# Shaping a minibinder against a bacterial acyl-CoA thioesterase

Target, a bacterial acyl-CoA thioesterase: MSENISFETTIRVRYCEVDKMGVLHHSRYLAYFEIGRTEFLRTSGFSYREFEDARLYLVIVKVSCNYKYPIRYDDVVRVITTLKRMTPAKIEHTYEIWNEDKSILHAAGESTLACVDDTGTLQRIPDFLLNLSYPSPPKSGGD

Starting binder, 92 residues: MSLEEELERYARRVESTDDLAEAYRILDEFIPYLVRYVAANIPSDDEDLHEIIARVLNRFLFFIVRNFDDDPGDRAFLYVHRVMNDYRRAHQ

Modelled complex:
């Protein structure tokens, strides 16, 4: 049982994301992580406009992915994004990608984000991001 | 030894440690040395000194963020702020 805040994103795998054998390319798993964390931030009150107005950018400084079972064209997957830690210097998330009924874990991973300005200089994460109100996790077995 | 060679030598020393306090100690020693090195070897242009120090501090911040879980936040930024202010004052 995680005490951390989580968010679920549902994705249908597209034809353009798979190789000739219909298997999701390994790099696309990281894109699914990004979709999950971006939606998580958005629903938590993140203001992309405030960030853009400040000319600040969130960048990946470290990411990992363990590939357990192949994802295929037209699969529906569930990306569970969990906020592991947020400090003035970094944001850490963990990820799990499950099949639609959550019986198969396809992949698991982590990422670390930092905040930079236009020059690539690392900046303190702004208070409006540090103070986000995160939504409650979706209920298991949701109706 | 060139500026870039000096910077890389320092970075290797810092980045080879797994002790945050030691990383700060190495940086504390290097900044005054770097100021003297620049004064002796780079034509006088105060903007260049601040830019060089900022590069060193930025690389240090990325190293801290990637490699340390304990206290990765405000201490590092406060340190950077103080160092940049100290050397701005020294040129007034």
């Amino acid at each position: 049982m995680s005490e951390n805040i989580s968010f679920e994103t549902t994705i249908r795998v597209r034809y353009c994301e798979v190789d000739k054998m219909g298997v999701l390319h390994h790099s696309r798993y990281l894109a699914y992580f990004e979709i999950g964390r971006t939606e998580f931030l958005r629903t938590s009150g993140f203001s992309y406009r405030e960030f853009e107005d400040a000319r600040l950018y969130l960048v990946i400084v470290k990411v990992s992915c363990n590939y357990k079972y192949p994802i295929r064209y037209d699969d529906v997957v569930r990306v569970i994004t969990t906020l592991k830690r947020m400090t003035p210097a970094k944001i850490e998330h963990t990820y799990e990608i499950w099949n639609e009924d959550k019986s198969i874990l396809h992949a698991a991973g982590e990422s670390t984000l930092a905040c930079v300005d236009d020059t690539g200089t690392l900046q303190r994460i702004p208070d409006f991001l540090l103070n986000l109100s995160y939504p409650s996790p979706p209920k298991s077995g949701g109706d | 030894m060139s500026l870039e060679e000096e910077l890389e030598r320092y970075a290797r020393r810092v980045e080879s440690t797994d002790d945050l306090a030691e990383a700060y100690r190495i940086l504390d020693e290097f900044i005054p040395y770097l100021v003297r090195y620049v004064a002796a070897n780079i034509p006088s242009d105060d903007e260049d000194l601040h830019e060089i120090i900022a590069r060193v501090l930025n690389r240090f911040l990325f190293f801290i963020v990637r490699n340390f879980d304990d206290d990765p936040g405000d201490r590092a930024f406060l340190y950077v702020h103080r160092v940049m202010n100290d050397y701005r004052r020294a040129h007034q």

The site combines strands and loops. From binder helix 3, N58 hydrogen-bonds to the backbone of target G120 and L122, while F62 covers target V61, V116 and L122. In the following loop, F68 makes a backbone hydrogen bond to target K90. From helix 4, F77 lies against target A89, L122, Q123 and R124, and D74 pairs with that arginine.

The binding effects described are plausible, but structures and outcomes alike are computed, not measured.

## Helices 3 and 4 and their connecting loop

Problem: What does H81V do in helix 4? We write this change as H81->V.

Solution: It is predicted to be helpful, and the variant becomes the running best. Histidine has no lasting target contact, whereas valine rests on target Q123. Elsewhere, D69 gains a salt bridge to target K62 and D74 loses its bridge to target R124, so the benefit may involve a resettling of the interface.

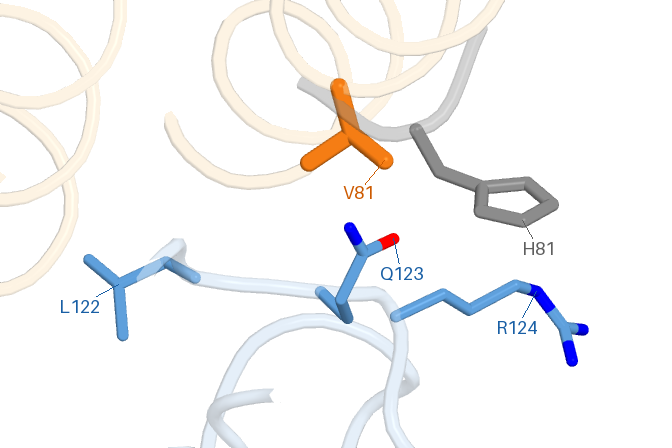
H81->V near target L122, Q123 and R124, with the old binder laid onto the new pose (old side chain gray, new orange, target blue). The close-ups each come from a single predicted structure, whose polar contacts are dashed; the discussion ignores those that don't recur across predictions.

Problem: How do F62->L and R66->Q in helix 3 fare with F68->V in the loop?

Solution: The variant underperforms in silico. All three positions keep their contacts, but V65 leaves target V61, D74 leaves target A89, and D69 loses its salt bridge to target K62. The cost may lie in these indirect losses.

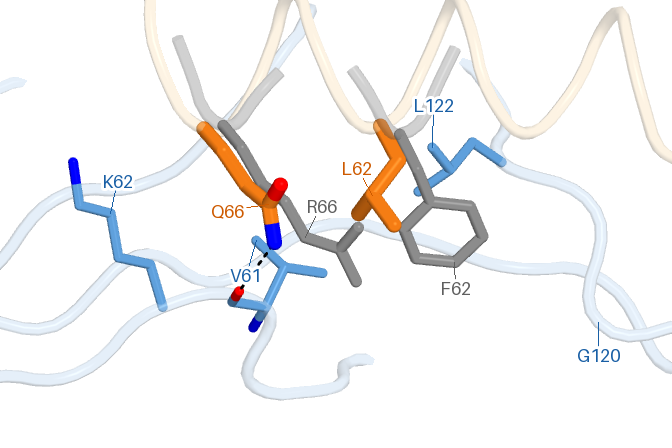
R66->Q and F62->L beside target V61, K62, G120 and L122.

Problem: What about F62->Q, the loop changes F68->Y and D70->N, and N85->D in helix 4?

Solution: Predicted binding is much weaker. The loop keeps its backbone bonds, but Q62 no longer covers target V61, and D85 loses asparagine's hydrogen bond to target Q123. A polar amide probably suits the hydrophobic patch poorly, though no change is isolated here.

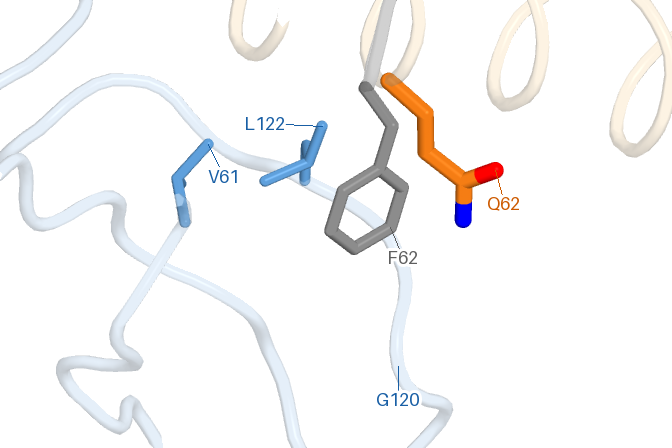
F62->Q with target V61, G120 and L122.

Problem: Suppose helix 3 takes N58->H, F62->V and R66->L. What follows?

Solution: This is a far poorer predicted binder. H58 loses the hydrogen bonds to the backbone of target G120 and L122, and V62 only grazes target L122. L66 still touches target V61 and K62, but without hydrogen bonds. Histidine may fit the asparagine's place badly, and valine may be too short.

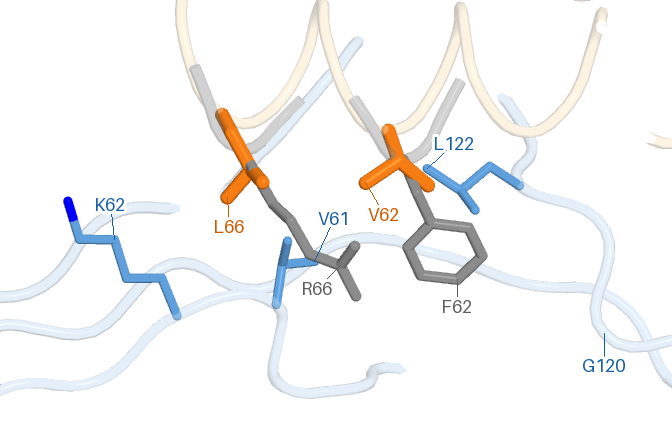
R66->L and F62->V near target V61, K62, G120 and L122.

Problem: What happens with R66->E, D70->P and D74->N, spanning both helices and the loop?

Solution: They are predicted to be very harmful, and no reliable pose emerges. In the running best, R66 bonds to target V61 and K62, D70 makes a backbone bond to target R85, and D74 forms a salt bridge with that arginine. Neutralizing D74 removes a complementary charge, and proline may distort the loop.

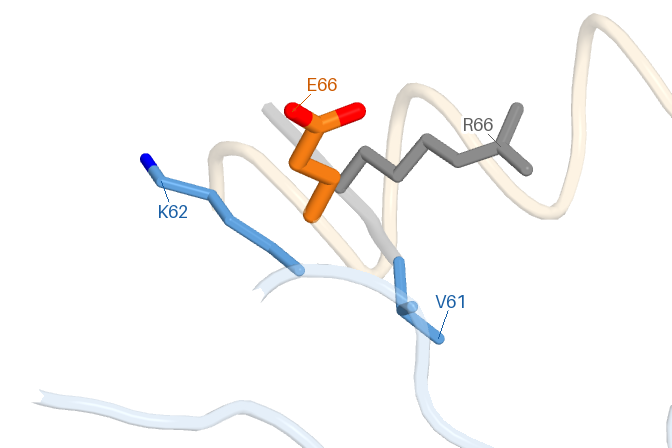
R66->E with target V61 and K62.

Problem: How about F62->I and I64->V in helix 3, plus F77->Y and L78->A in helix 4?

Solution: The variant underperforms badly in silico and cannot be placed with confidence. I64 only brushes target K90 beforehand, but F62 and F77 share target L122, and L78 covers target P88 and R124. Reshaping so much nonpolar surface at once plausibly spoils the fit.

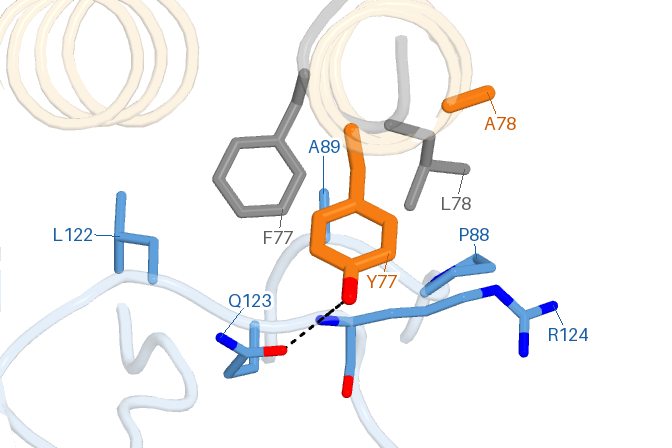
F77->Y and L78->A among target P88, A89, L122, Q123 and R124.

Problem: What if two loop acids lengthen, D69->E and D70->E, alongside F62->M and N85->Y?

Solution: Predicted binding is far weaker, with no trustworthy pose to explain it. The contacts at stake include the salt bridges from D69 to target K62 and K90, and the hydrogen bond from N85 to target Q123.

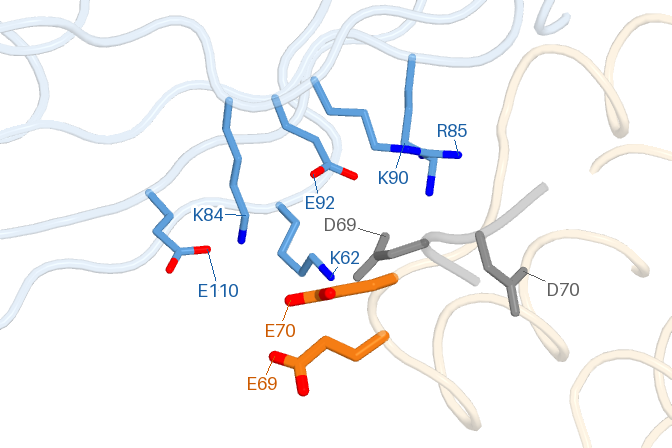
D69->E and D70->E, laid onto the earlier pose, near target K62, K84, R85, K90, E92 and E110.

Problem: Where does D70->F lead when helix 4 also takes D74->E, F77->Y and R88->K?

Solution: It leads to a much poorer predicted binder. F70 trades a backbone bond to target R85 for contact with target K90. E74 loses aspartate's hold on target R85, T87 and A89, Y77 keeps only target A89, and K88 drops the salt bridge to target D117. Even conservative changes alter reach and geometry.

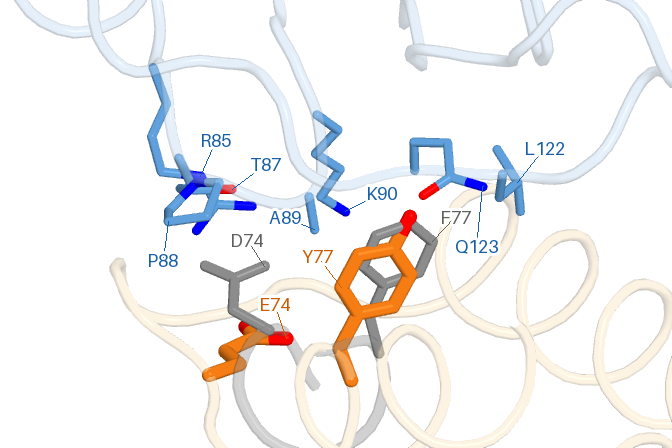
F77->Y and D74->E with target R85, T87, P88, A89, K90, L122 and Q123.

## Around target V61 and L122

Problem: What does R66->Q do alone?

Solution: It is predicted to be harmless but brings no clear gain, so the running best stays. Glutamine reproduces arginine's packing on target V61 and its backbone hydrogen bonds with target V61 and K62. The positive charge therefore seems dispensable.

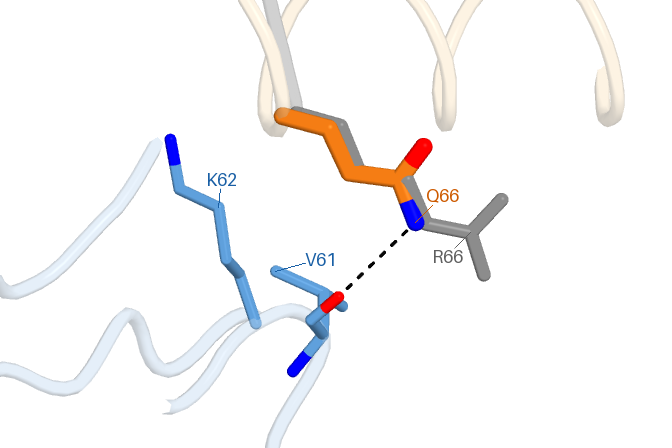
R66->Q beside target V61 and K62.

Problem: And if R66->Q comes with L61->A, F62->L and D70->G?

Solution: This variant outperforms in silico, and all four changes enter the running best. A61 still touches target L122, L62 spans target V61 and L122, and Q66 keeps its bonds. G70 gives up the backbone bond to target R85, while L78 gains target A89.

Several other contacts disappear, so the gain has no obvious cause; smaller side chains and a flexible glycine may ease the fit. F62->L and R66->Q also appear in the unsuccessful variant with F68->V, which suggests that their companions matter.

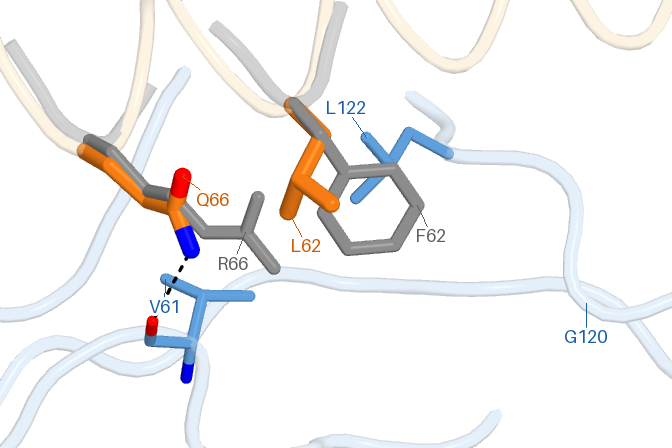
R66->Q and F62->L against target V61, G120 and L122.

Problem: From here, what comes of L62->Q, D74->E and F77->Y?

Solution: The set is predicted to be very harmful. Q62 leaves target V61 and scarcely reaches target L122. E74 and Y77 gain hydrogen bonds to the backbone of target A89 and Q123, respectively, but positions 71 and 74 both lose salt bridges to target R85. The new bonds apparently cannot repay those losses.

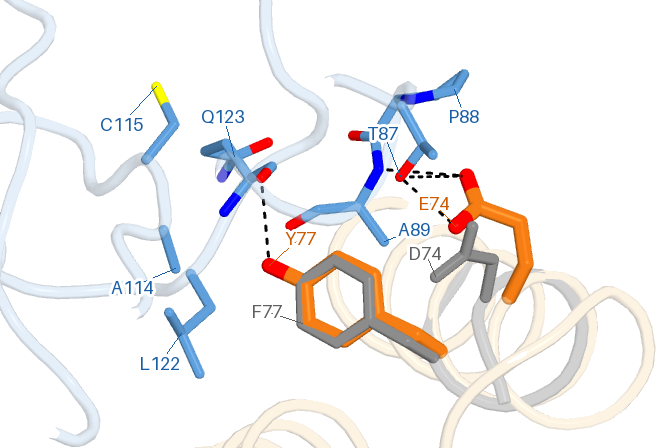
D74->E and F77->Y near target T87, P88, A89, A114, C115, L122 and Q123.

Problem: Does I53->V, earlier in helix 3, make a difference?

Solution: Predicted binding is about the same, and the change is not kept. Neither side chain steadily touches the target, which fits a neutral result for so small a trim.

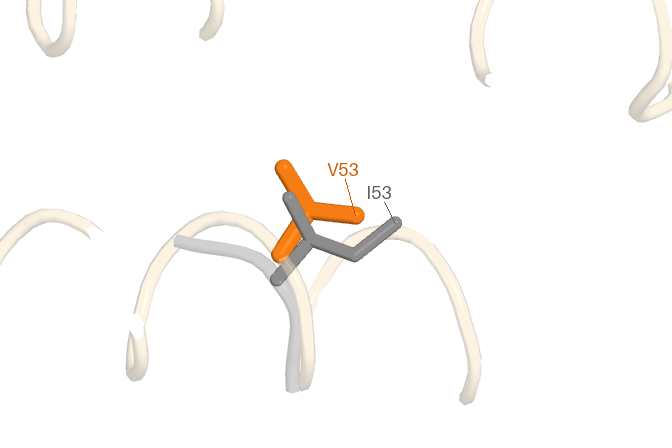
I53->V, with no target residue close enough to draw.

Problem: What would you expect from N58->Q, F68->Y and F77->P?

Solution: The variant underperforms severely in silico, leaving its pose uncertain. Glutamine may overshoot the bonds N58 makes to target G120 and L122. Proline removes the ring lying on target A89 and L122 and, lacking a backbone NH, may also disturb helix 4.

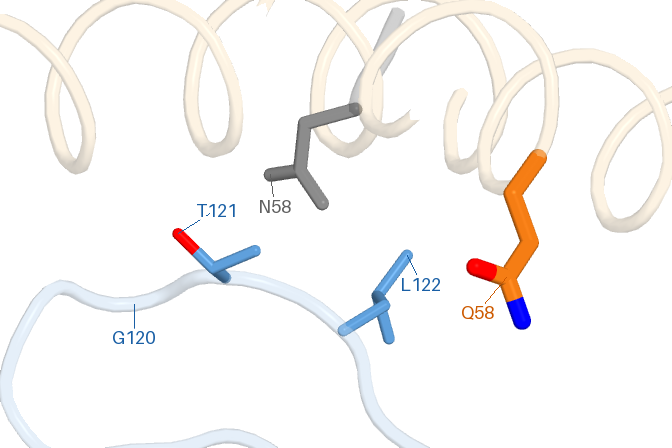
N58->Q, laid onto the earlier pose, with target G120, T121 and L122.

## The helix 4 face and the scaffold behind it

Problem: How do L62->V, F77->L and R88->K fare together?

Solution: Predicted binding is weaker. V62 loses target V61, although V65 picks it up, and L77 loses target L122. K88 exchanges contact with target T121 for a salt bridge to target D117. The smaller side chains probably cover the hydrophobic patch less well.

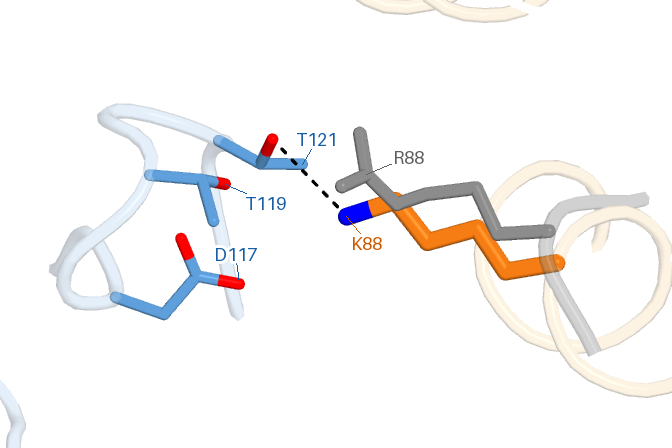
R88->K near target D117, T119 and T121.

Problem: What if three side chains grow, through A61->F, D74->E and V81->F?

Solution: The result is a far poorer predicted binder. F61 touches target L122 and F81 adds target R124, but L62 and F77 both come away from target L122, perhaps crowded out. Once again, E74 fails to pair with target R85.

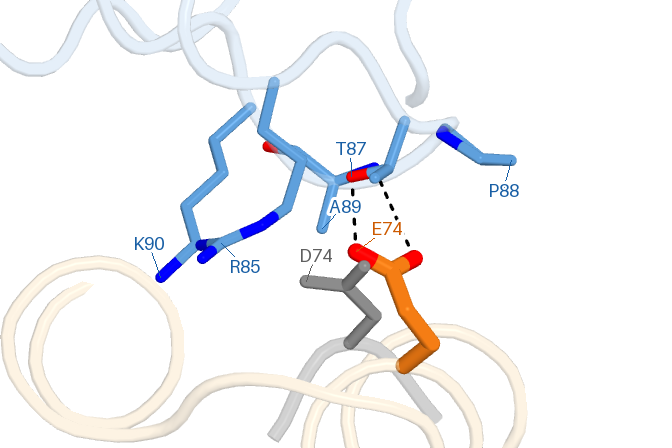
D74->E among target R85, T87, P88, A89 and K90.

Problem: What is the effect of A40->E in helix 2?

Solution: It is predicted to be harmful. Neither residue has a stable target contact, so the contacts do not explain this result.

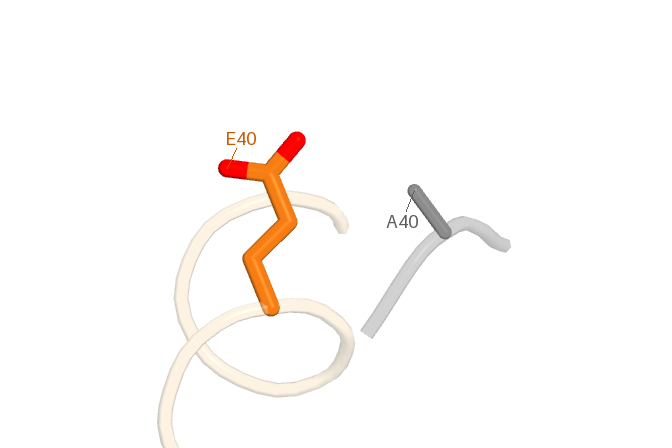
A40->E, with the old binder laid onto the new pose and no target residue near enough to draw.

Problem: How does the binder respond to N58->G, F68->L, D74->N and L78->Q?

Solution: Its predicted binding is much weaker. Glycine has no side chain to bond with target G120 and L122. N74 keeps target T87 but loses the salt bridge to target R85. Q78 hydrogen-bonds to target R124 while leaving target A89, and L68 retains its backbone bond. The lost polar anchors are likely contributors.

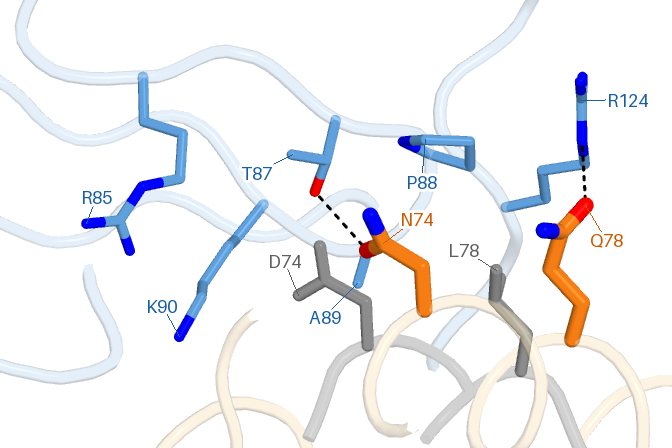
D74->N and L78->Q with target R85, T87, P88, A89, K90 and R124.

Problem: What about D48->H and F60->M in helix 3, with D71->E at the start of helix 4?

Solution: The variant is a better predicted binder and becomes the running best. Positions 48 and 60 have no persistent target contact before or after, and E71 only skims target R85, where D71 forms a salt bridge. The contacts do not account for the gain, and no single change can claim it.

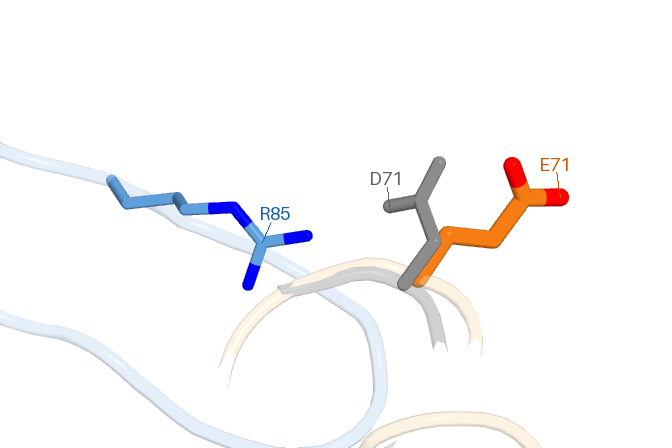
D71->E beside target R85.

Problem: What follows from A61->P, F68->A and R88->Q?

Solution: The variant underperforms heavily in silico, without a dependable pose. A61 hardly meets the target, but proline there could bend helix 3. Glutamine cannot replace the salt bridge from R88 to target D117, and alanine might unsettle the loop's backbone bond to target K90.

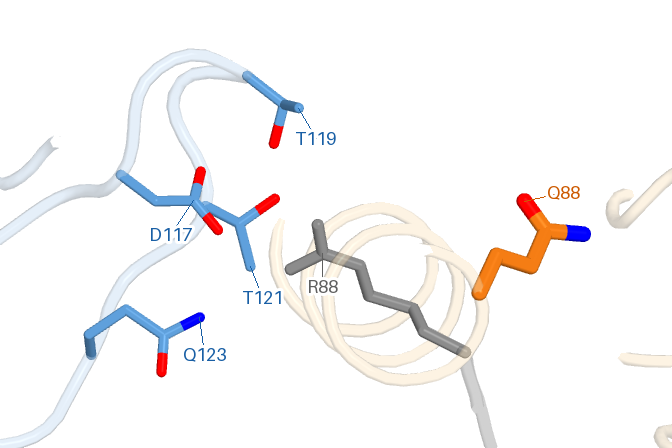
R88->Q, laid onto the earlier pose, near target D117, T119, T121 and Q123.

## The whole interface

The best design overall carries D48->H, F60->M, L61->A, F62->L, R66->Q, D70->G, D71->E and H81->V. It is a far better predicted binder than the start, with a confidently modelled interface.

Its sequence: MSLEEELERYARRVESTDDLAEAYRILDEFIPYLVRYVAANIPSDDEHLHEIIARVLNRMALFIVQNFDGEPGDRAFLYVVRVMNDYRRAHQ

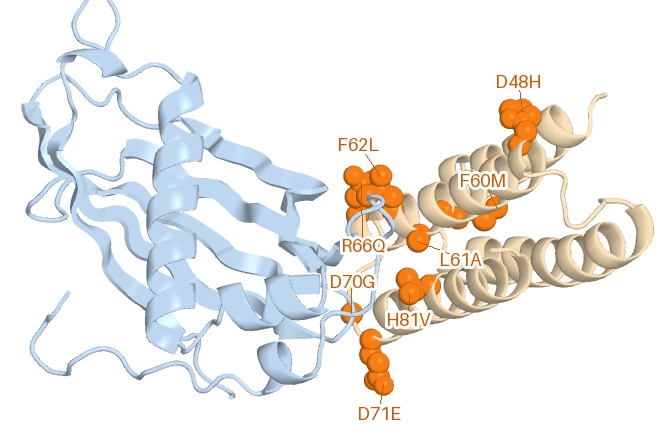
The final complex, target pale blue and binder pale orange, with side chains that differ from the start as orange spheres.

What, then, does this target want? The predictions favor nonpolar cover for target V61, L122, P88 and A89, supplied by leucine or phenylalanine at binder position 62, phenylalanine at 77 and leucine at 78. Valine at 81, against target Q123, is the only gain traced to a single change.

Around that patch they favor polar groups of particular reach: N58 for the backbone of target G120 and L122, D74 for target R85 and T87, N85 for target Q123, and R88 for target D117 and T121. Binder position 66 accepts glutamine or arginine, while backbone bonds from V65 and F68, with the charge of D69, hold target K90.

The predictions disfavor glutamine or β-branched residues at binder position 62, replacements for N58, D74 or F77, added bulk at 61 and 81 together, and proline in the contacting helices or their loop. These warnings come from combined changes, so each remains an inference. Positions without target contacts deserve care too, since A40->E alone weakens predicted binding.